Scientist: The target is tetratricopeptide repeat domain 32 from Percomorphaceae.

Target sequence: MRRPETRLNFVWSDVISATEDKQTMEEENAQLLEHAHSEFKRQNFKEAEEMYTRFISSCLQSRGCEASHLATAYNNRGQIKYFRVDFTEAVEDYTSAIQTDSRSETPFYNRGLIHYRLGFFDDAKRDFQQALKLNPDFEDAKVSLQQTLLDQQHKINRGY

Starting minibinder: MSEKVKKLIKIMKEVYEELKKNIDEEELEFLKRIRDNGGYITEEERERLKEIVKRILKKLGLKYTDEEVDELVNFLANITDIFFIELEL

Here is the predicted structure of the unmutated complex.
Amino acid sequence: MRRPETRLNFVWSDVISATEDKQTMEEENAQLLEHAHSEFKRQNFKEAEEMYTRFISSCLQSRGCEASHLATAYNNRGQIKYFRVDFTEAVEDYTSAIQTDSRSETPFYNRGLIHYRLGFFDDAKRDFQQALKLNPDFEDAKVSLQQTLLDQQHKINRGY
Amino acid sequence: MSEKVKKLIKIMKEVYEELKKNIDEEELEFLKRIRDNGGYITEEERERLKEIVKRILKKLGLKYTDEEVDELVNFLANITDIFFIELEL
Repeated sequence: MRRPETRLNFVWSDVISATEDKQTMEEENAQLLEHAHSEFKRQNFKEAEEMYTRFISSCLQSRGCEASHLATAYNNRGQIKYFRVDFTEAVEDYTSAIQTDSRSETPFYNRGLIHYRLGFFDDAKRDFQQALKLNPDFEDAKVSLQQTLLDQQHKINRGY
Repeated sequence: MSEKVKKLIKIMKEVYEELKKNIDEEELEFLKRIRDNGGYITEEERERLKEIVKRILKKLGLKYTDEEVDELVNFLANITDIFFIELEL
């Protein structure tokens, strides 16, 4: 039996494109997000989490951020929490990412991983299926769905 | 997520953190074998993990049923990949 998560699945947003003629909260938010992504790629997770948190707070106060960028920030903060095994908080961030922009397959997959690790196979299956609906070529989600179905059928109490 | 599930996840996290803090080399090699085998464990390995979980629960001053110990064993076997990634950070 193989676990569904064999590698980290990061969502890397392209650099936020801000017009050069903006000296506003939007420009400051774009710089925060770009810096958060840079620290995240470098695995400086404490710094990245702080910057994603500031970006998210600013977006919620202003209501001015692009949905895809806000959802990516939630997703990436969720992944930082996932690595700390802060699963409750990670699920909250992934759910917020989905509520912000339901077109991205990644937070569905990431939430599904947590549900799978906790043995909540029906919840994991639903999340992986939604990820595959959004991106049918998502190989990690295919493998994870197959493993979830196998484990659910066998009700294995070891190492799942 | 229910409050019961949230409490279980919190205890899983506490056991995980205590394990990271106080794991010895023999236990580390044992967990590496579990990771390398994809989290699958034999009955002998399960009994060894139960011993580790019970040691940690006693150190934390927590009492739990045999079923709850089994849930924690399954959790630890399942997250050995994350455990070693985080140790390198």

Colleague: All the structures and binding effects here are computed, not measured.

Scientist: Binder Val5 rests against target Phe120, while Thr80 has no lasting contact. Suppose someone swaps in Val5→Lys and Thr80→Ser. Is that an upgrade?

Colleague: Yes, a predicted upgrade, and both replacements carry forward. Lys5 keeps target Phe120 and adds a salt bridge to target Asp123, while Ser80 stays off the interface. The binder shifts, bringing its Leu8 and Ile9 onto that same ring. Lysine plausibly suits this spot by offering both a greasy stem and a charged tip.

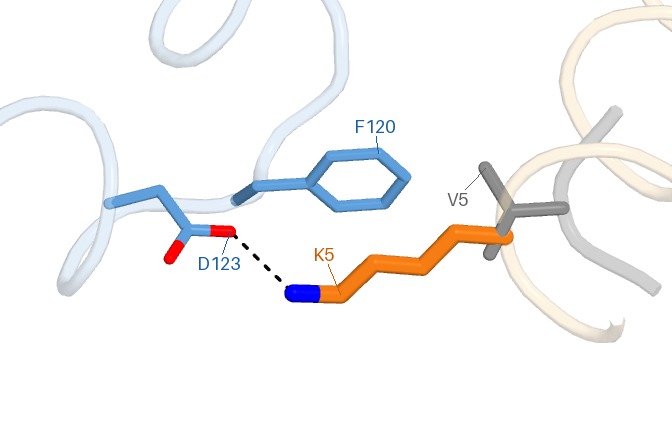
Val5→Lys is shown with the old side chain gray, the new one orange, and target Phe120 and Asp123 blue. These views use one predicted model apiece and draw its polar contacts as dashes; the discussion ignores those that don't recur across predictions.

Scientist: Binder Ile9 touches target Leu118 and Phe120, and binder Phe75 touches target Phe87 and Leu118. Would Ile9→Tyr with Phe75→Asn bind more weakly than the best design so far, or more strongly?

Colleague: Much more weakly, the prediction says. Tyr9 adds target Phe87, Ile114 and a hydrogen bond to His115, but Asn75 retains only target Leu118. Crowding at position 9 or lost aromatic packing at 75 could be responsible.

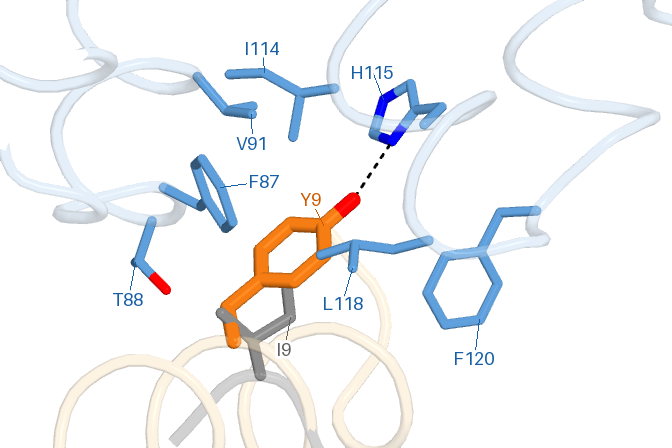
Ile9→Tyr is shown among target Phe87, Ile114, His115, Leu118 and Phe120.

Scientist: Binder Ile79 meets target Phe87 and Arg117, and binder Ile82 meets target Tyr82, Phe83 and Arg117. Will the target be bound less tightly after Ile79→Leu and Ile82→Asn?

Colleague: Yes, less tightly, as modelled. The binder moves, with Leu79 only grazing target Arg117 and Asn82 keeping just target Phe83. A small polar amide probably covers this aromatic patch poorly, though leucine's different branching may matter too.

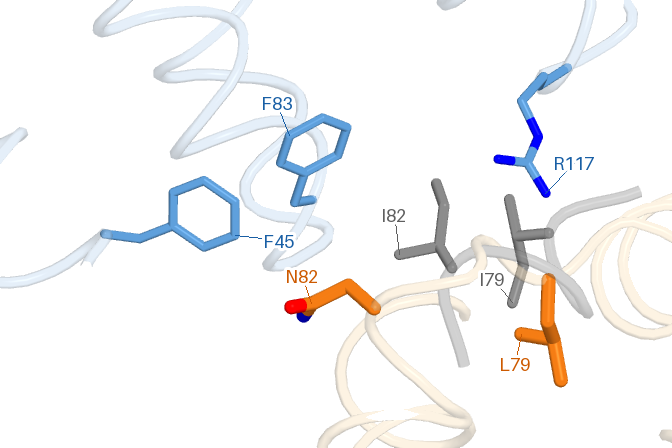
Ile79→Leu and Ile82→Asn appear near target Phe83 and Arg117, with the old binder laid onto the new pose.

Scientist: Binder Tyr40 hydrogen-bonds to target Gln147, and binder Arg46 leans on target Tyr160. Are Tyr40→Gln and Arg46→Val harmful or helpful to the complex?

Colleague: Harmful, in the prediction. Neither new residue holds a contact, perhaps because both are too short to span the gap.

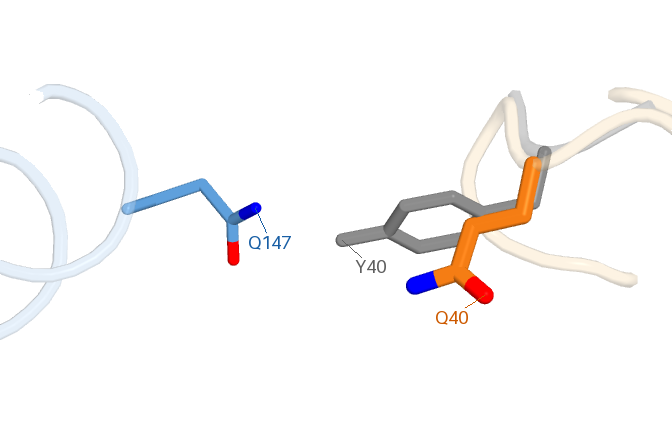
Tyr40→Gln is shown with target Gln147.

Scientist: Binder Ile9 sits against target Leu118 and Phe120, and binder Glu86 against target Arg84. Can I order Ile9→Tyr with Glu86→Trp without worrying about losing binding?

Colleague: No, predicted binding drops sharply. Tyr9 hydrogen-bonds to the backbone of target Val85 and Phe87 but leaves both its old partners. Trp86 touches target Phe83 and Arg84. Both tyrosine designs fare badly, suggesting that position 9 dislikes a bulky polar ring, although neither isolates it.

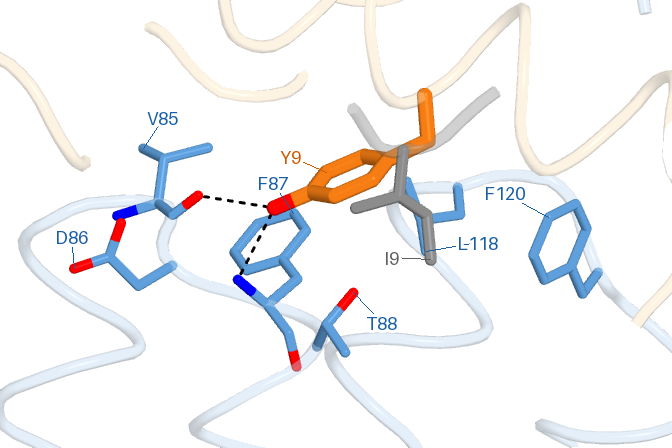
Ile9→Tyr appears beside target Val85, Phe87, Leu118 and Phe120.

Scientist: Binder Asn74 brushes target Arg158 and Tyr160, and binder Leu89 lies against target Phe45. Do Asn74→Met and Leu89→Phe strengthen or weaken the complex?

Colleague: They weaken the modelled complex. Met74 finds no partner, Phe89 still meets target Phe45, and binder Met1 leaves target Val91. These small changes don't clearly explain the drop.

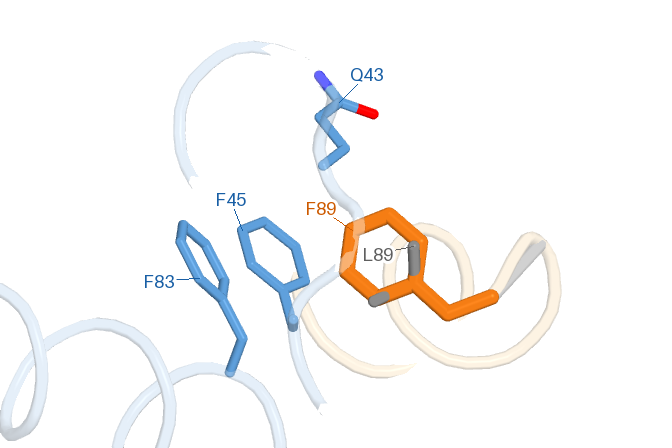
Leu89→Phe is shown near target Gln43, Phe45 and Phe83.

Scientist: Binder Lys5 engages target Phe120 and Asp123, while binder Ile9 spans target Leu118 and Phe120. Would swapping in Lys5→Ile and Ile9→Val be an upgrade?

Colleague: No, a predicted downgrade. Ile5 keeps the ring contact but cannot form the salt bridge, and Val9 reaches only target Leu118. Lost charge pairing and shorter reach may both contribute.

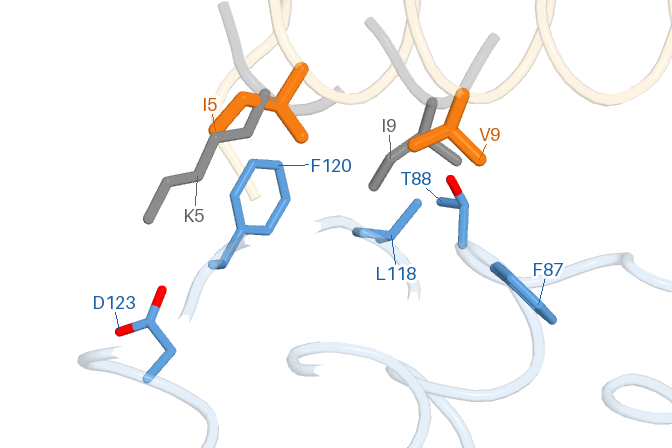
Lys5→Ile and Ile9→Val appear with target Leu118, Phe120 and Asp123.

Scientist: Binder Tyr16 contacts target Val85, and binder Arg46 contacts target Tyr160. Would Tyr16→Phe with Arg46→Leu make binding weaker or stronger?

Colleague: Far weaker is the expectation. Phe16 preserves its contact, but Leu46 has none. Hydrogen bonds also vanish from binder Tyr40 to target Gln147 and from binder Asn78 to target Arg117, so the cost may be partly indirect.

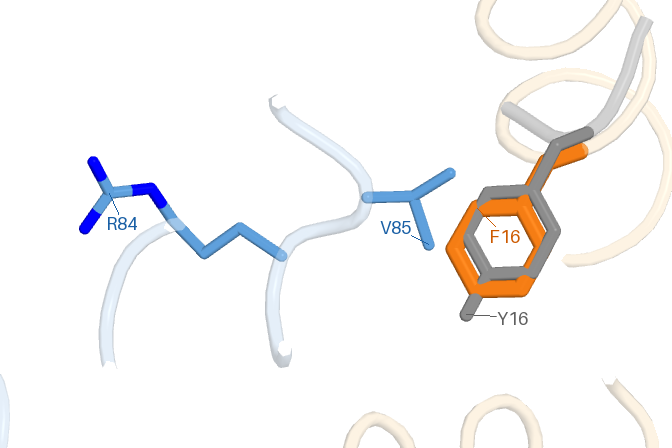
Tyr16→Phe is shown beside target Arg84 and Val85.

Scientist: Binder Met1 touches target Val91, and binder Ile79 touches target Phe87 and Arg117. Will the target be held less tightly after Met1→Tyr and Ile79→Lys?

Colleague: Yes, far less tightly in the prediction. The binder repositions, with Tyr1 against target His115 and Phe120, and Lys79 making only a backbone hydrogen bond with target Arg117. Putting a positive charge beside that arginine, in place of hydrophobic packing, is plausibly costly.

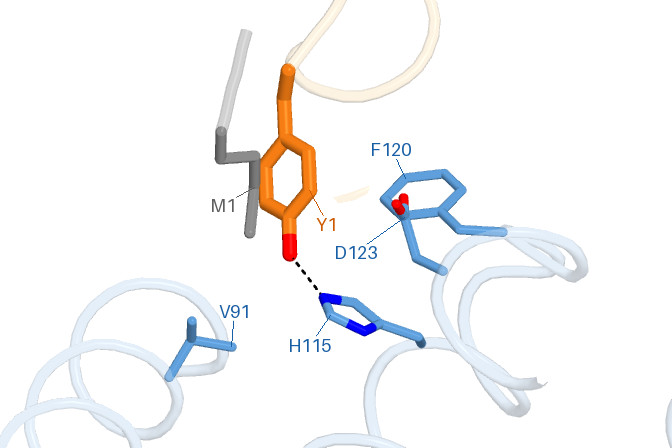
Met1→Tyr appears with target Val91, His115 and Phe120.

Scientist: Binder Glu43 hydrogen-bonds to target Tyr160, and binder Asp81 forms a salt bridge with target Arg117. Is Glu43→Lys with Asp81→Asn harmful or helpful?

Colleague: Harmful, as computed. Both contacts disappear, and binder Ile82 also loses target Arg117. Asparagine is similar to aspartate in shape, so the missing charge may matter, though the reversal at 43 could share the blame.

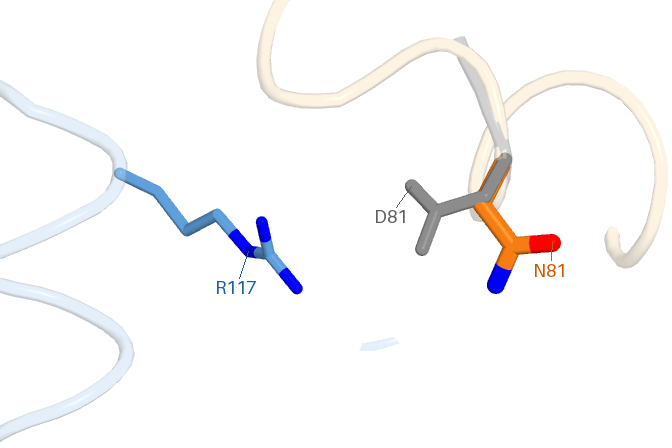
Asp81→Asn is shown with target Arg117.

Scientist: Binder Asn74 skims target Arg158 and Tyr160, while binder Asn78 lies against target Arg117 with backbone and side-chain hydrogen bonds. Can I safely order Asn74→Glu with Asn78→Glu?

Colleague: No, binding is expected to drop. Glu74 has no stable contact, and Glu78 trades the side-chain hydrogen bond for a salt bridge. Since binder Asp81 already pairs with that arginine, another acid may add little while crowding negative charges together.

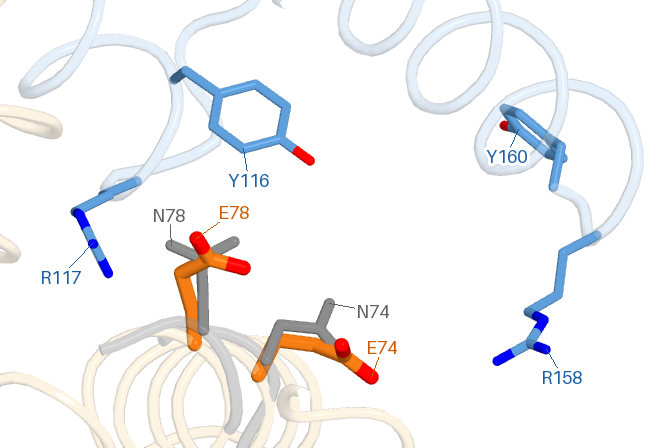
Asn74→Glu and Asn78→Glu appear with target Tyr116, Arg117, Arg158 and Tyr160.

Scientist: Binder Asn78 holds target Arg117, and binder Ile82 covers target Tyr82, Phe83 and Arg117. Do Asn78→Gln and Ile82→Asp strengthen or weaken the complex?

Colleague: They greatly weaken it, by prediction. In a shifted pose, Gln78 touches target Tyr116 and still bonds to target Arg117, but loses the backbone bond. Asp82 meets only target Thr6 and Phe83. As with asparagine, a polar group at binder position 82 seems ill suited to the aromatic surface.

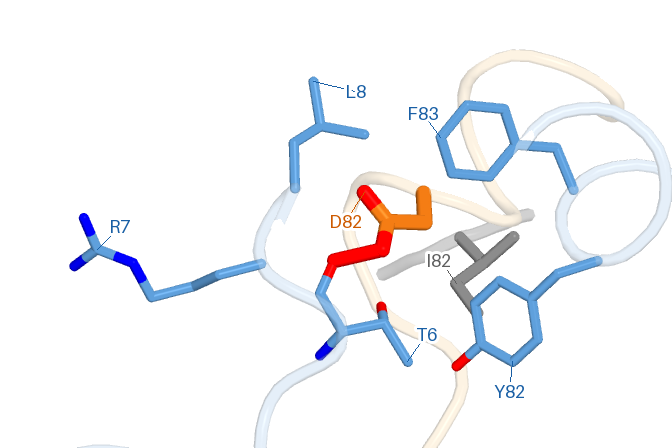
Ile82→Asp appears near target Thr6, Tyr82 and Phe83, with the old binder laid onto the new pose.

Scientist: Binder Met12 only grazes target Leu118, and binder Glu71 has no regular partner. Suppose someone swaps in Met12→Tyr and Glu71→Asp. Is that an upgrade?

Colleague: Yes, a computed upgrade, and both join the best design so far. Tyr12 settles against target Leu118, and Asp71 forms a salt bridge with target Lys155. Binder Glu67 also gains target Lys155 and Tyr160. The broader ring may fill a gap, and the shorter acid may place its charge better, but their effects can't be separated.

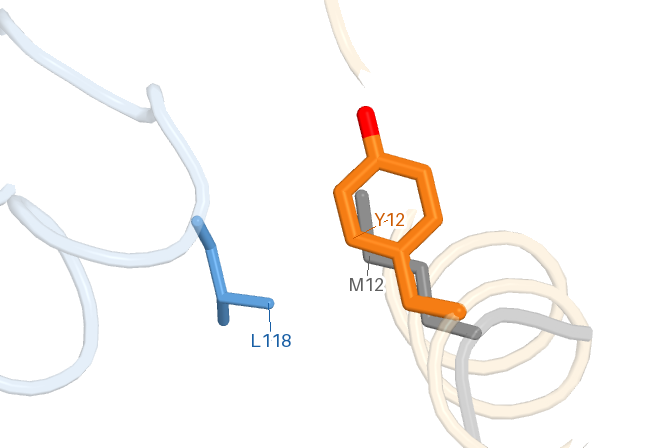
Met12→Tyr is shown beside target Leu118.

Scientist: Binder Asp71 now pairs with target Lys155, and binder Glu86 brushes target Phe83, Arg84 and Val85. Would Asp71→Met with Glu86→Phe bind more weakly or more strongly?

Colleague: More weakly, the modelling suggests. Neither new side chain keeps a contact, and binder Glu67 loses both its partners. Losing the salt bridges to target Lys155 is a likely cause.

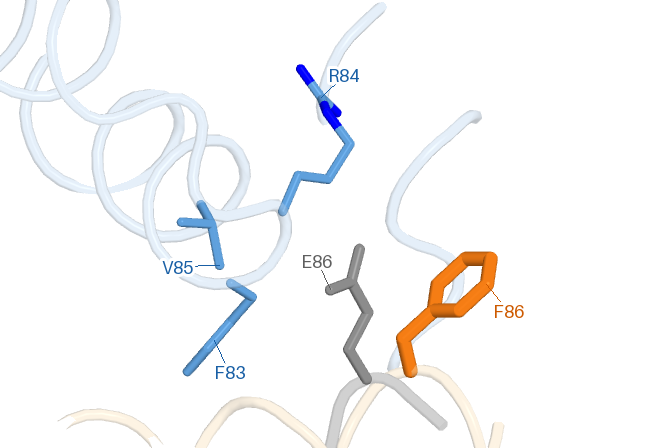
Glu86→Phe appears with target Phe83, Arg84 and Val85.

Scientist: Binder Glu67 pairs with target Lys155 and rests on target Tyr160, while binder Glu86 skims target Phe83, Arg84 and Val85. Can I order Glu67→Lys with Glu86→Asn without losing binding?

Colleague: Yes, predicted binding holds about steady, though neither replacement is kept. Lys67 retains target Tyr160 but sits near the like charge of target Lys155. Asn86 hydrogen-bonds to the backbone of target Phe83. A gain may offset a loss, or both may matter little.

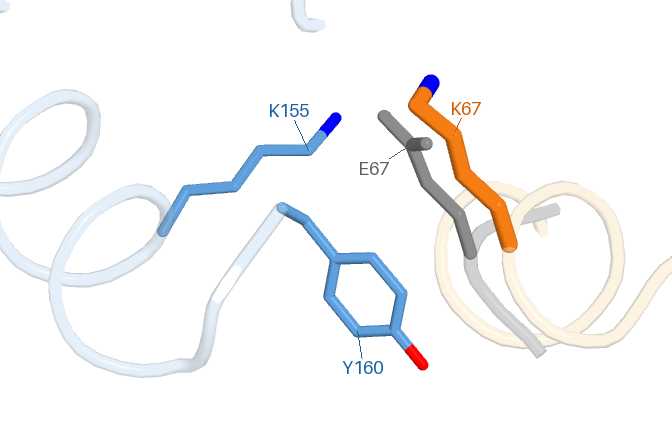
Glu67→Lys is shown with target Lys155 and Tyr160.

Scientist: Which design is best overall?

Colleague: The one carrying Val5→Lys, Met12→Tyr, Glu71→Asp and Thr80→Ser. It is predicted to bind far better than the start, with a confidently modelled interface.

Its sequence: MSEKKKKLIKIYKEVYEELKKNIDEEELEFLKRIRDNGGYITEEERERLKEIVKRILKKLGLKYTDEEVDDLVNFLANISDIFFIELEL

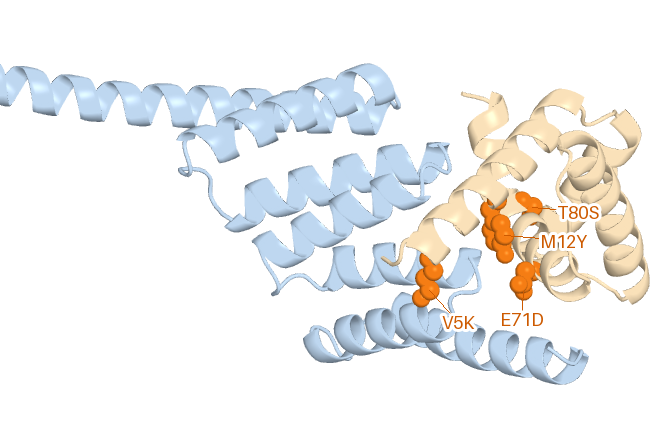
The whole complex shows the target in pale blue and the binder in pale orange, with side chains changed from the start as orange spheres.

Scientist: What does this target want from a binder?

Colleague: The predictions favor hydrophobic packing flanked by matched charges, although paired replacements leave each position's role an inference. Binder Leu8, Ile9, Tyr12 and Phe75 cover the patch formed by target Phe87, Leu118 and Phe120. Binder Ile79 and Ile82 lie against target Arg117, with Ile82 also covering target Tyr82 and Phe83.

Around that core, they favor binder Lys5 for target Asp123, binder Asp71 for target Lys155, and the binder's neutral Asn78 and acidic Asp81 for target Arg117. The long reach of binder Tyr40 and Arg46 also looks worth keeping.

They argue against tyrosine or valine at binder position 9, polar residues at 75, 79 or 82, and removing the charges at 5, 71 or 81. A new hydrogen bond seems a poor trade for existing hydrophobic packing.